Biochemist: The target is the polar-differentiation response regulator DivK from Planctomycetia, possibly just one domain of it: MASPPSRSPDAPARNSRVLIVDDNKDLALSLARLLSILGYEVRTEFDGARGIEAAREFQPRAILLDIGLPRIDGYQVARTLRDEGLNMLIIAISGYGQEEDRRRSQQAGMDHHVTKPVDVKTIASLIGDPA

The starting nanobody, numbered sequentially along its chain, is: QVQLQESGGGLVQPGGSLRLSCAASGLSSDLNKWSWYRQAPGKERELVATTGSFGSPAQYADSVKGRFTISRDNAKNTVSLQMNSLKPEDTAVYYCNLLEFSGLGLDEYWGQGTQVTVSS

Predicted complex (target, then binder):
């Protein structure tokens, strides 16, 4: 029996929009700068509620989503977006001492995990850099 | 330490062609962005072309669109600039530029420049 299709992005191929949701402003802005230089259109938000609103408005191809967000954590953000039928790529970012839980992340609809410290090369490869 | 070496400059008549090449050695990352810049005497250095990335095509200055083509060869760590239909206004020193991405760091490297002279 063929497996049901997994979630895949239905957004137009090659849109360059990336949303970063991370309460560490220095990290978010540094990563945004590097991704912008690489040619992505980048928006940053610093809490989960604003991240959800931005995902709706901005319709990014990918979200770089800190799991350890205060109040509404990254698992809750991802689940909310998936419950609303939003299918963009979600890359979870876990902090020092926050061991990733692949099962919990998969259940929330996250596609990939990256452990801090963040490496822009790793991020670009997961987003699907055309080269 | 990263080093860039341009080649391919020279003297050419209007309407002619040249191909510039730039080779990098000492790279520590395979996530890079290449550009060509040029500087004519008495003018500021200007961007000529930059390689494409993530769904975006290569970008060119308006003055060279349709005449110049940037290309990269990742296996050889080189970038080239094919310059066709050259005009006297293209006379300048051409520099290759490399942005190397690592971690949350960005390093910028410049070649020494190669002279292109378009004159009858």
């Amino acid at each position: 029996m063929a497996s049901p299709p997994s979630r895949s992005p239905d957004a137009p191929a090659r849109n360059s929009r990336v949303l970063i949701v991370d309460d560490n402003k220095d990290l978010a802005l540094s990563l945004a700068r590097l991704l912008s230089i690489l040619g992505y259109e980048v928006r940053t938000e610093f809490d989960g509620a604003r991240g959800i609103e931005a995902a709706r408005e901005f319709q990014p191809r990918a979200i770089l989503l800190d799991i350890g967000l205060p109040r509404i954590d990254g698992y809750q953000v991802a689940r909310t977006l998936r419950d609303e039928g939003l299918n963009m790529l979600i890359i979870a970012i876990s902090g020092y001492g926050q061991e990733e839980d692949r099962r919990r992340s998969q259940q929330a609809g996250m596609d990939h995990h990256v452990t801090k410290p963040v490496d822009v090369k790793t991020i670009a490869s997961l987003i699907g850099d055309p080269a | 330490q990263v080093q860039l070496q341009e080649s391919g400059g020279g003297l050419v008549q209007p309407g002619g062609s040249l191909r510039l090449s730039c080779a990098a050695s000492g790279l520590s990352s395979d996530l890079n962005k290449w550009s060509w810049y040029r500087q004519a005497p008495g003018k500021e250095r200007e961007l000529v072309a930059t390689t494409g990335s993530f769904g975006s095509p290569a970008q060119y200055a308006d003055s060279v669109k349709g005449r110049f083509t940037i290309s990269r060869d990742n296996a050889k760590n080189t970038v080239s600039l094919q310059m066709n239909s050259l005009k006297p206004e293209d006379t300048a020193v051409y520099y290759c530029n490399l942005l190397e991405f690592s971690g949350l760091g960005l390093d910028e490297y410049w070649g020494q420049g190669t002279q292109v002279t378009v004159s009858s």

Structural biologist: The structures and binding effects here are all computed, so they are plausible estimates and not measurements.

Biochemist: The first mutant is p.Gly105Thr, in the binder's CDR3, where the glycine only grazes target Leu34. What happens?

Structural biologist: Predicted binding is improved, and this mutant becomes the template, the design that further mutations build on. Threonine also just grazes Leu34, while binder Phe54 gains contact with target Leu38. Local contacts don't explain the gain, though replacing glycine may steady the loop.

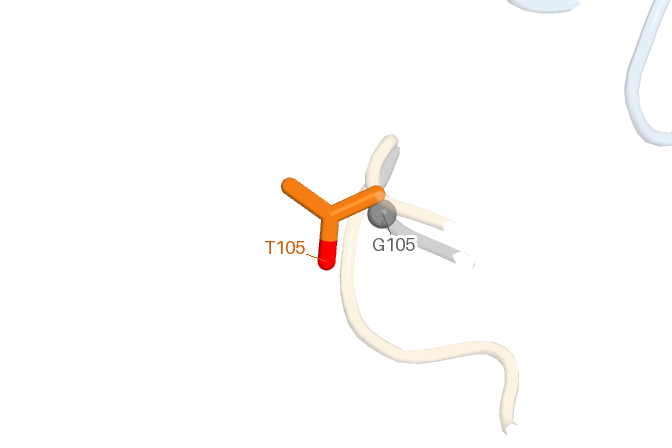
The site of p.Gly105Thr, with no target residue near enough to draw; close-ups show old side chains in gray, new ones in orange and target residues in blue. Each close-up shows one of several predicted models, with close polar atoms joined by dashes; only those that persist from model to model count as bonds in the text.

Biochemist: Next, p.Ser28Ile with p.Ser53Ile. Binder Ser28 in CDR1 has no lasting target contact, and Ser53 in CDR2 brushes target Leu38 and Pro130.

Structural biologist: The pair ranks about level with the template, which stays. Ile28 finds no steady partner. Ile53 rests against target Leu38, but binder Phe54 loses that same residue, so one contact may simply replace another.

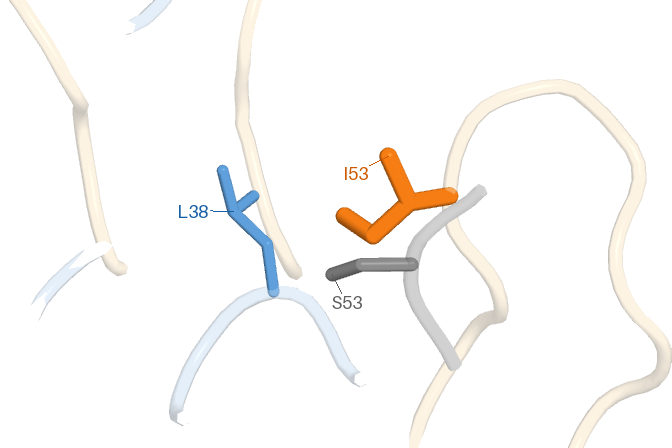
The p.Ser53Ile mutation with target Leu38.

Biochemist: What about p.Leu106His in CDR3? The leucine lightly touches Arg33, Leu34 and Ile37 on a target helix.

Structural biologist: Predicted binding is essentially unchanged, so leucine stays. Histidine skims target Leu34 and Ile37. Elsewhere, binder Leu31 picks up target Ala124, and binder Leu104 meets target Leu27. Position 106 seems too peripheral for this swap to matter.

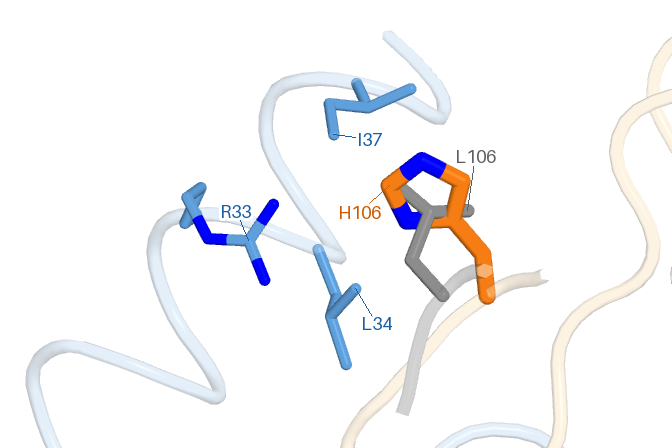
The p.Leu106His mutation with target Arg33, Leu34 and Ile37.

Biochemist: In CDR1, Asp30 forms a salt bridge with target Lys121. How does p.Asp30Glu fare?

Structural biologist: It ranks about the same and isn't kept. The longer glutamate retains the charge but only brushes the lysine. Losing the bridge at no evident cost suggests that it contributes little from this position.

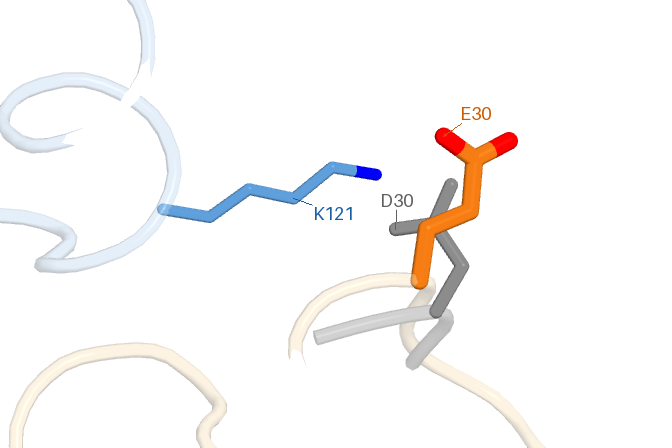
The p.Asp30Glu mutation with target Lys121.

Biochemist: Now p.Phe54Leu, in CDR2. The ring lies against target Leu38, Ala124, Asp129 and Pro130.

Structural biologist: This mutant is predicted to bind better and takes over as the template. Leucine keeps target Leu38, Asp129 and Pro130, and trades Ala124 for Tyr40. A smaller, branched hydrophobic group may fit more easily between the end of the helix and the target's C-terminal tail.

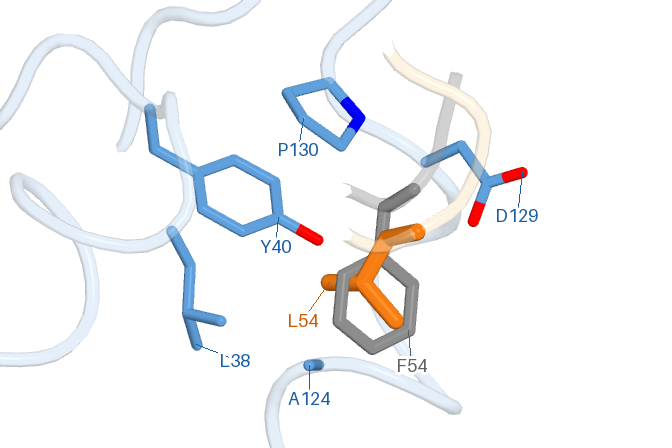
The p.Phe54Leu mutation with target Leu38, Tyr40, Ala124, Asp129 and Pro130.

Biochemist: Binder Leu31, in CDR1, sits against target Leu38 and Lys121. What does p.Leu31Phe do?

Structural biologist: The ranking hardly moves, and the template stands. The ring keeps those partners and adds target Val120. Binder Leu54 gains target Ala124 and binder Leu104 gains target Val118, but Leu54 loses target Tyr40 and Pro130, and binder Ser53 loses target Leu38. The gains and losses may cancel.

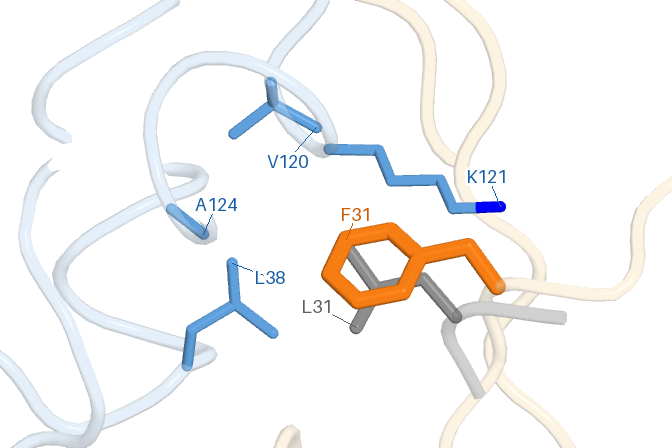
The p.Leu31Phe mutation with target Leu38, Val120, Lys121 and Ala124.

Biochemist: And p.Leu31Arg, replacing that same leucine beside target Leu38 and Lys121?

Structural biologist: Predicted binding is sharply reduced, so it is dropped. The binder can no longer be placed reliably, which leaves no contacts to read. Presumably a positive charge is unwelcome on a hydrophobic patch next to a lysine.

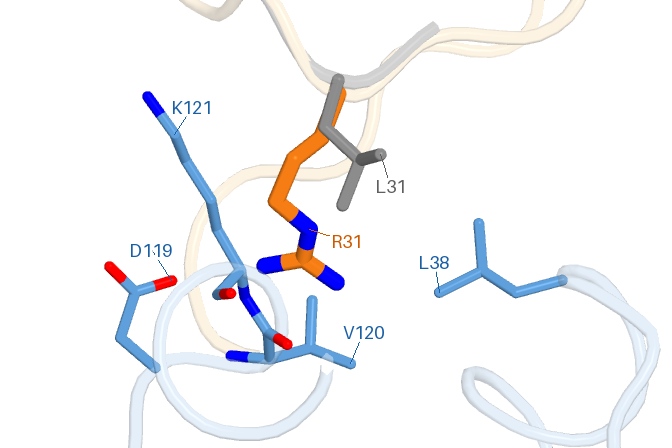
The p.Leu31Arg mutant overlaid on the template's pose, with target Leu38, Asp119, Val120 and Lys121.

Biochemist: This mutant combines p.Leu31Phe, p.Gly52Leu and p.Ser53Pro. Binder Leu31 touches target Leu38 and Lys121; in CDR2, Gly52 has no stable contact and Ser53 leans on target Leu38.

Structural biologist: It ranks higher, and all three mutations enter the template. Phe31, Leu52 and Pro53 gather around target Leu38, with Phe31 still against Lys121. Binder Leu54 gains target Ala124, and the backbone of binder Gly55 hydrogen-bonds to target Asp129. Binder Lys33 loses its hydrogen bond to the target's Ile37 backbone.

Since p.Leu31Phe alone makes little difference, the gain probably involves the CDR2 changes. Leucine could add hydrophobic cover and proline could stiffen the loop, but their shares can't be separated.

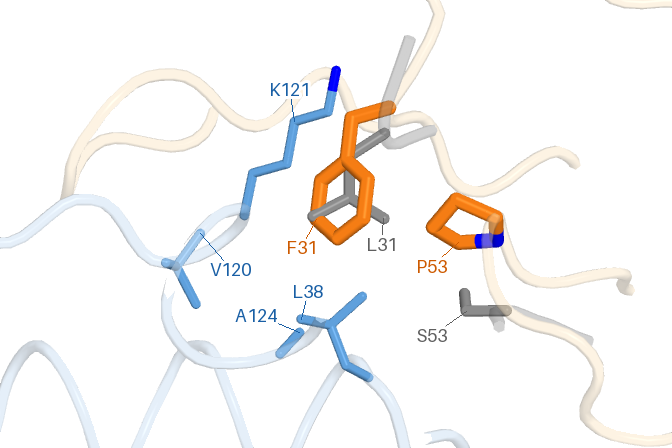
The p.Leu31Phe and p.Ser53Pro mutations with target Leu38, Val120, Lys121 and Ala124.

Biochemist: In CDR3, the backbone of Gly103 hydrogen-bonds to target Asp119 and to the backbone of target Val120. What comes of p.Gly103Ala?

Structural biologist: The mutant is predicted to bind worse, so glycine stays. The bond to Val120 survives, but the one to Asp119 goes. Even a methyl group may crowd this close approach or disfavor the backbone shape it needs.

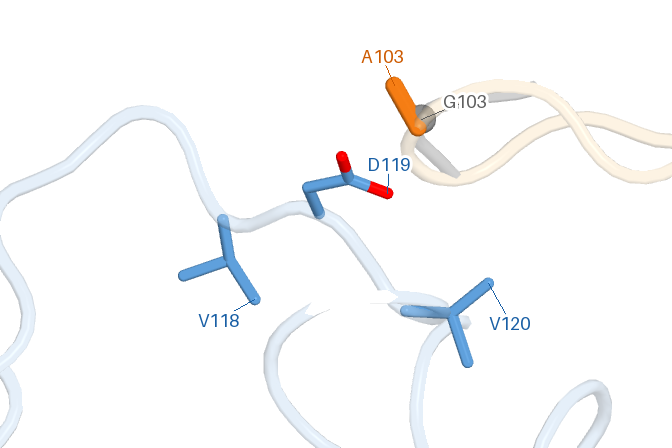
The p.Gly103Ala mutation with target Val118, Asp119 and Val120.

Biochemist: How about p.Gly103Leu, at the same glycine bonded to target Asp119 and Val120?

Structural biologist: That ranks lower too and is set aside. Leucine keeps the Val120 bond and lies against Asp119 without hydrogen-bonding to it. Binder Lys33 regains its bond to the target's Ile37 backbone, while binder Leu54 loses target Tyr40 and Pro130. Nonpolar contact with an aspartate seems a poor substitute for the hydrogen bond.

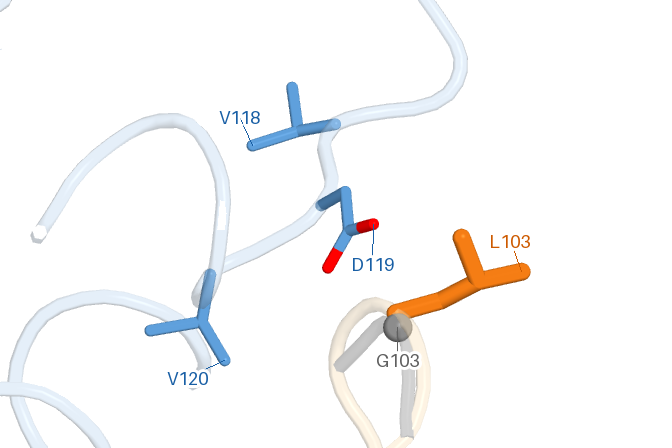
The p.Gly103Leu mutation with target Val118, Asp119 and Val120.

Biochemist: Binder Leu52 rests on target Leu38. What is the effect of p.Leu52Tyr?

Structural biologist: There is no clear change in predicted binding, and the template keeps leucine. Tyrosine rests on Leu38 as well, so either side chain appears to supply enough nonpolar surface.

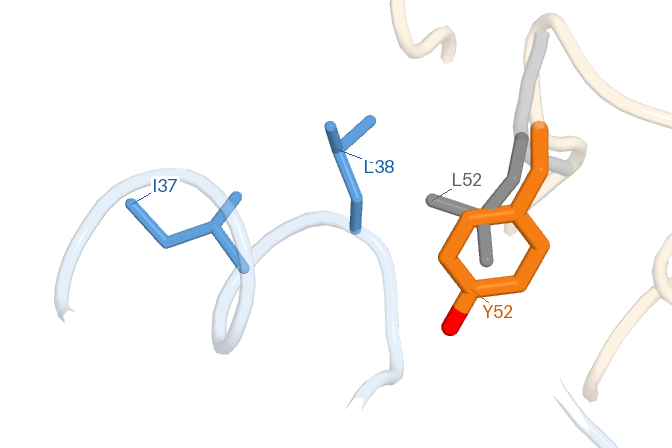
The p.Leu52Tyr mutation with target Ile37 and Leu38.

Biochemist: Next come p.Phe31Gln, p.Phe101Leu and p.Ser102Arg together. Binder Phe31 contacts target Leu38 and Lys121. In CDR3, Phe101 nestles among target Leu34, Ile37, Leu38 and Val120, and Ser102 grazes target Asp119.

Structural biologist: This mutant ranks far lower and is discarded. No dependable binding arrangement emerges. Removing both rings plausibly uncovers the hydrophobic patch, but the arginine could also contribute, and no single mutation can be blamed.

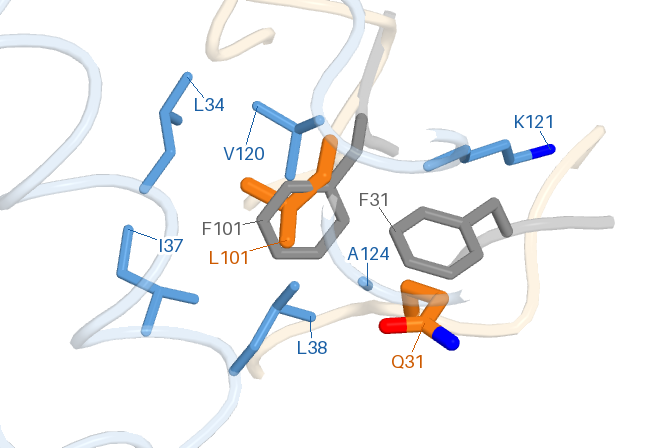
The p.Phe101Leu and p.Phe31Gln mutations with target Leu34, Ile37, Leu38, Val120, Lys121 and Ala124.

Biochemist: What of p.Phe31Tyr, which adds a hydroxyl to the ring lying against target Leu38 and Lys121?

Structural biologist: Predicted binding is about unchanged, so phenylalanine remains. Tyrosine keeps those partners, though binder Leu54 loses target Ala124. A polar tip seems acceptable when the hydrophobic ring is still there.

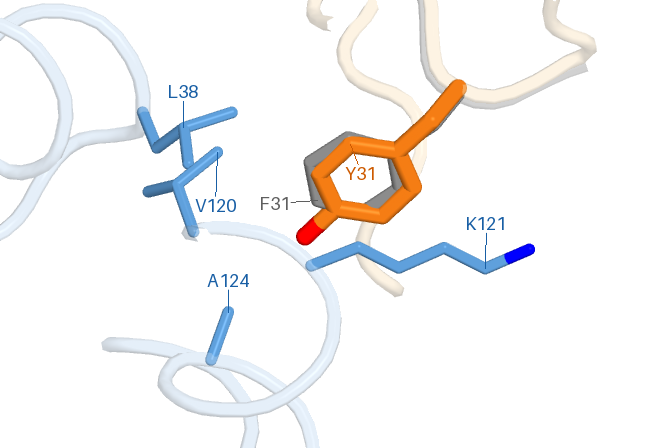
The p.Phe31Tyr mutation with target Leu38, Val120, Lys121 and Ala124.

Biochemist: Then p.Phe31Ser with p.Phe101Tyr. The first ring touches target Leu38 and Lys121, the second target Leu34, Ile37, Leu38 and Val120.

Structural biologist: The pair is predicted to bind much worse and isn't adopted. Its position on the target is too uncertain to give contacts. Serine may leave a gap, and tyrosine may push a hydroxyl into nonpolar surroundings; either or both could be responsible.

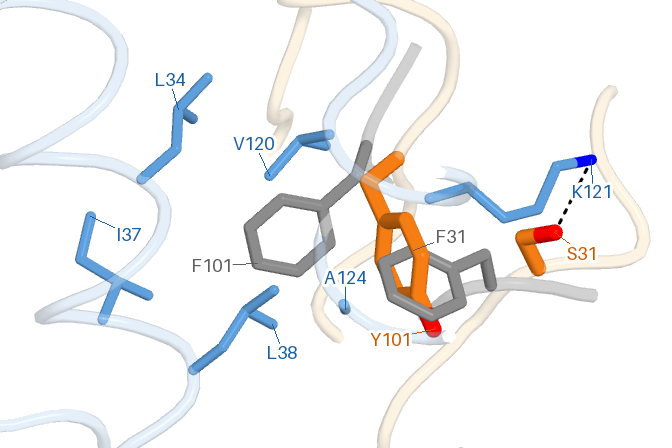
The p.Phe101Tyr and p.Phe31Ser mutations with target Leu34, Ile37, Leu38, Val120, Lys121 and Ala124.

Biochemist: Now p.Ser29Asp with p.Leu99Gly. Binder Ser29 in CDR1 has no consistent partner, and Leu99 in CDR3 just reaches target Ile37.

Structural biologist: Predicted binding is improved, making this the new template. Asp29 takes over the salt bridge to target Lys121 from binder Asp30, while Gly99 makes no steady contact. Binder Lys33 settles against target Ile37. Binder Leu54 gains target Leu38 and loses Ala124, and binder Leu52 comes off Leu38. The bridge may be better placed, or removing the leucine may let the loops settle; the two effects aren't separated.

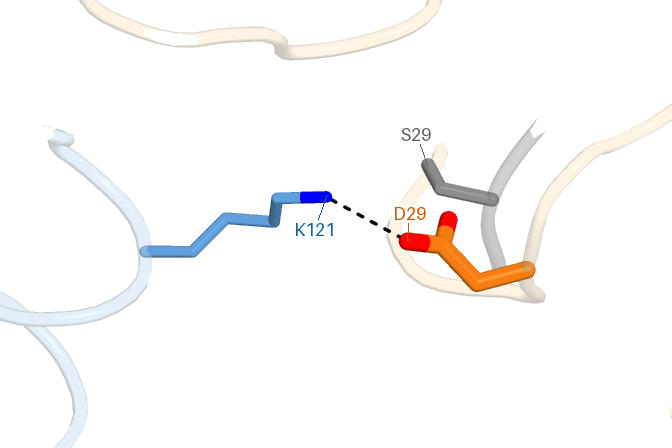
The p.Ser29Asp mutation with target Lys121.

Biochemist: On this template, Gly103 still bonds to target Asp119 and Val120. How does p.Gly103Ala do here?

Structural biologist: Once more it ranks lower, and glycine is retained. Alanine again keeps the Val120 bond and loses the one to Asp119, which points to a local constraint on the backbone.

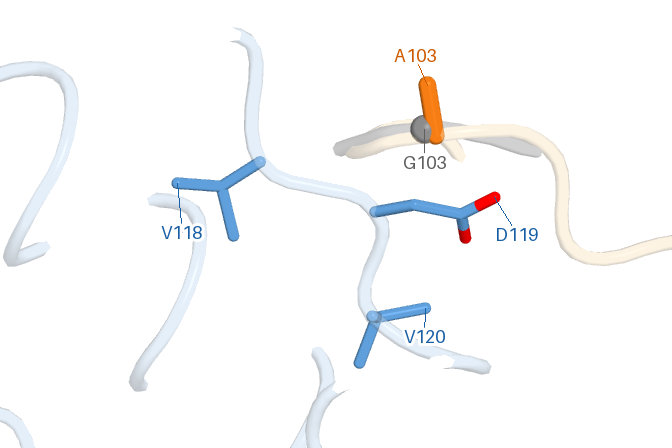
The p.Gly103Ala mutation with target Val118, Asp119 and Val120.

Biochemist: Consider p.Phe31Trp, p.Lys33Glu and p.Gly103Trp together. Binder Phe31 contacts target Leu38 and Lys121, binder Lys33 lies on target Ile37, and binder Gly103 has its bonds to target Asp119 and Val120.

Structural biologist: Predicted binding is greatly reduced, and the template is left alone. Trp31 keeps the old partners and adds target Ala124, while Glu33 only skims Ile37. Trp103 reaches target Pro117 and keeps the Val120 bond but loses the Asp119 one, and binder Leu104 loses target Val118. The alanine and leucine results make position 103 a suspect, although the other mutations may add to the drop.

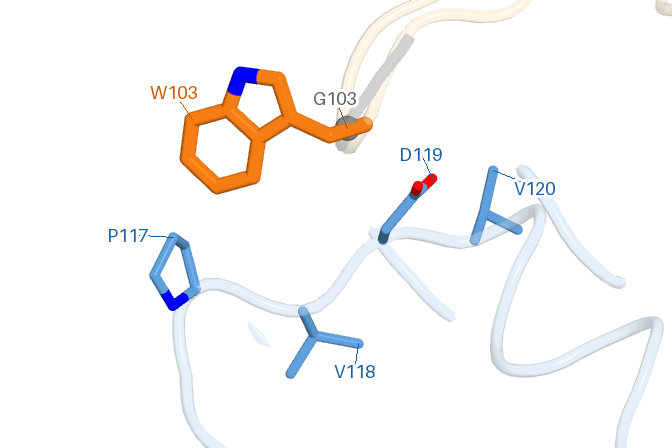
The p.Gly103Trp mutation with target Pro117, Val118, Asp119 and Val120.

Biochemist: And p.Thr105Val, where the binder's threonine lightly touches target Leu34?

Structural biologist: It ranks about the same, so threonine stays. The similarly shaped valine touches Leu34 just as lightly, suggesting that the hydroxyl is dispensable.

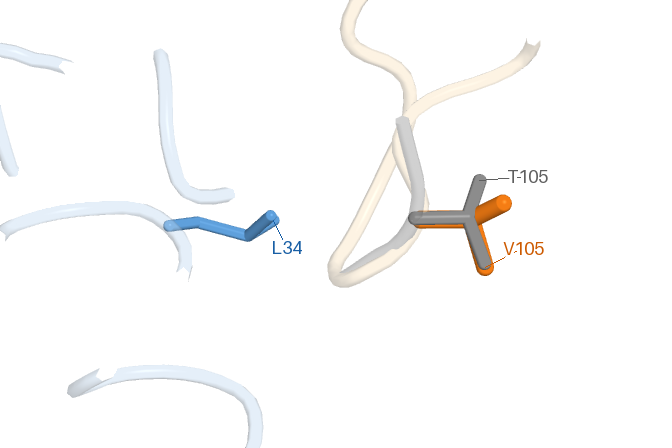
The p.Thr105Val mutation with target Leu34.

Biochemist: Which design comes out best overall?

Structural biologist: The current template, carrying p.Ser29Asp, p.Leu31Phe, p.Gly52Leu, p.Ser53Pro, p.Phe54Leu, p.Leu99Gly and p.Gly105Thr. It ranks far higher than the starting nanobody, and its interface is predicted with confidence. Its sequence is: QVQLQESGGGLVQPGGSLRLSCAASGLSDDFNKWSWYRQAPGKERELVATTLPLGSPAQYADSVKGRFTISRDNAKNTVSLQMNSLKPEDTAVYYCNLGEFSGLTLDEYWGQGTQVTVSS

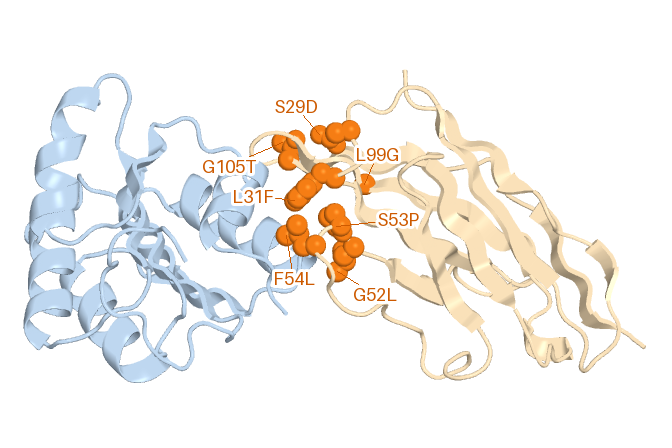
The whole final complex, with the target in pale blue, the binder in pale orange and side chains that differ from the start as orange spheres.

Biochemist: So what does this target want from a binder?

Structural biologist: The predictions favor hydrophobic cover around target Ile37, Leu38 and Val120. Binder Phe101 touches all of these, and its backbone hydrogen-bonds to target Lys121. Binder position 31 covers target Leu38 and Lys121, and accepts leucine, phenylalanine or tyrosine. Binder Leu104 extends the interface to target Ser30, Leu31 and Val118, though it is never varied.

In CDR2, they favor leucine over phenylalanine at 54, against target Leu38, Tyr40 and Pro130. Beside it, Pro53 lies on target Leu38, and position 52, which takes leucine or tyrosine, ends up on target Ile37, as does binder Lys33. Binder Ser56 hydrogen-bonds to the target's Leu38 backbone.

They also favor glycine at binder 103, for its backbone bonds to target Asp119 and Val120, and threonine or valine at 105. An aspartate at 29 suits target Lys121, though its benefit appears only alongside Gly99. The changes to avoid, by these predictions, are adding a side chain at 103, placing arginine at 31, and making 31 polar while also altering Phe101.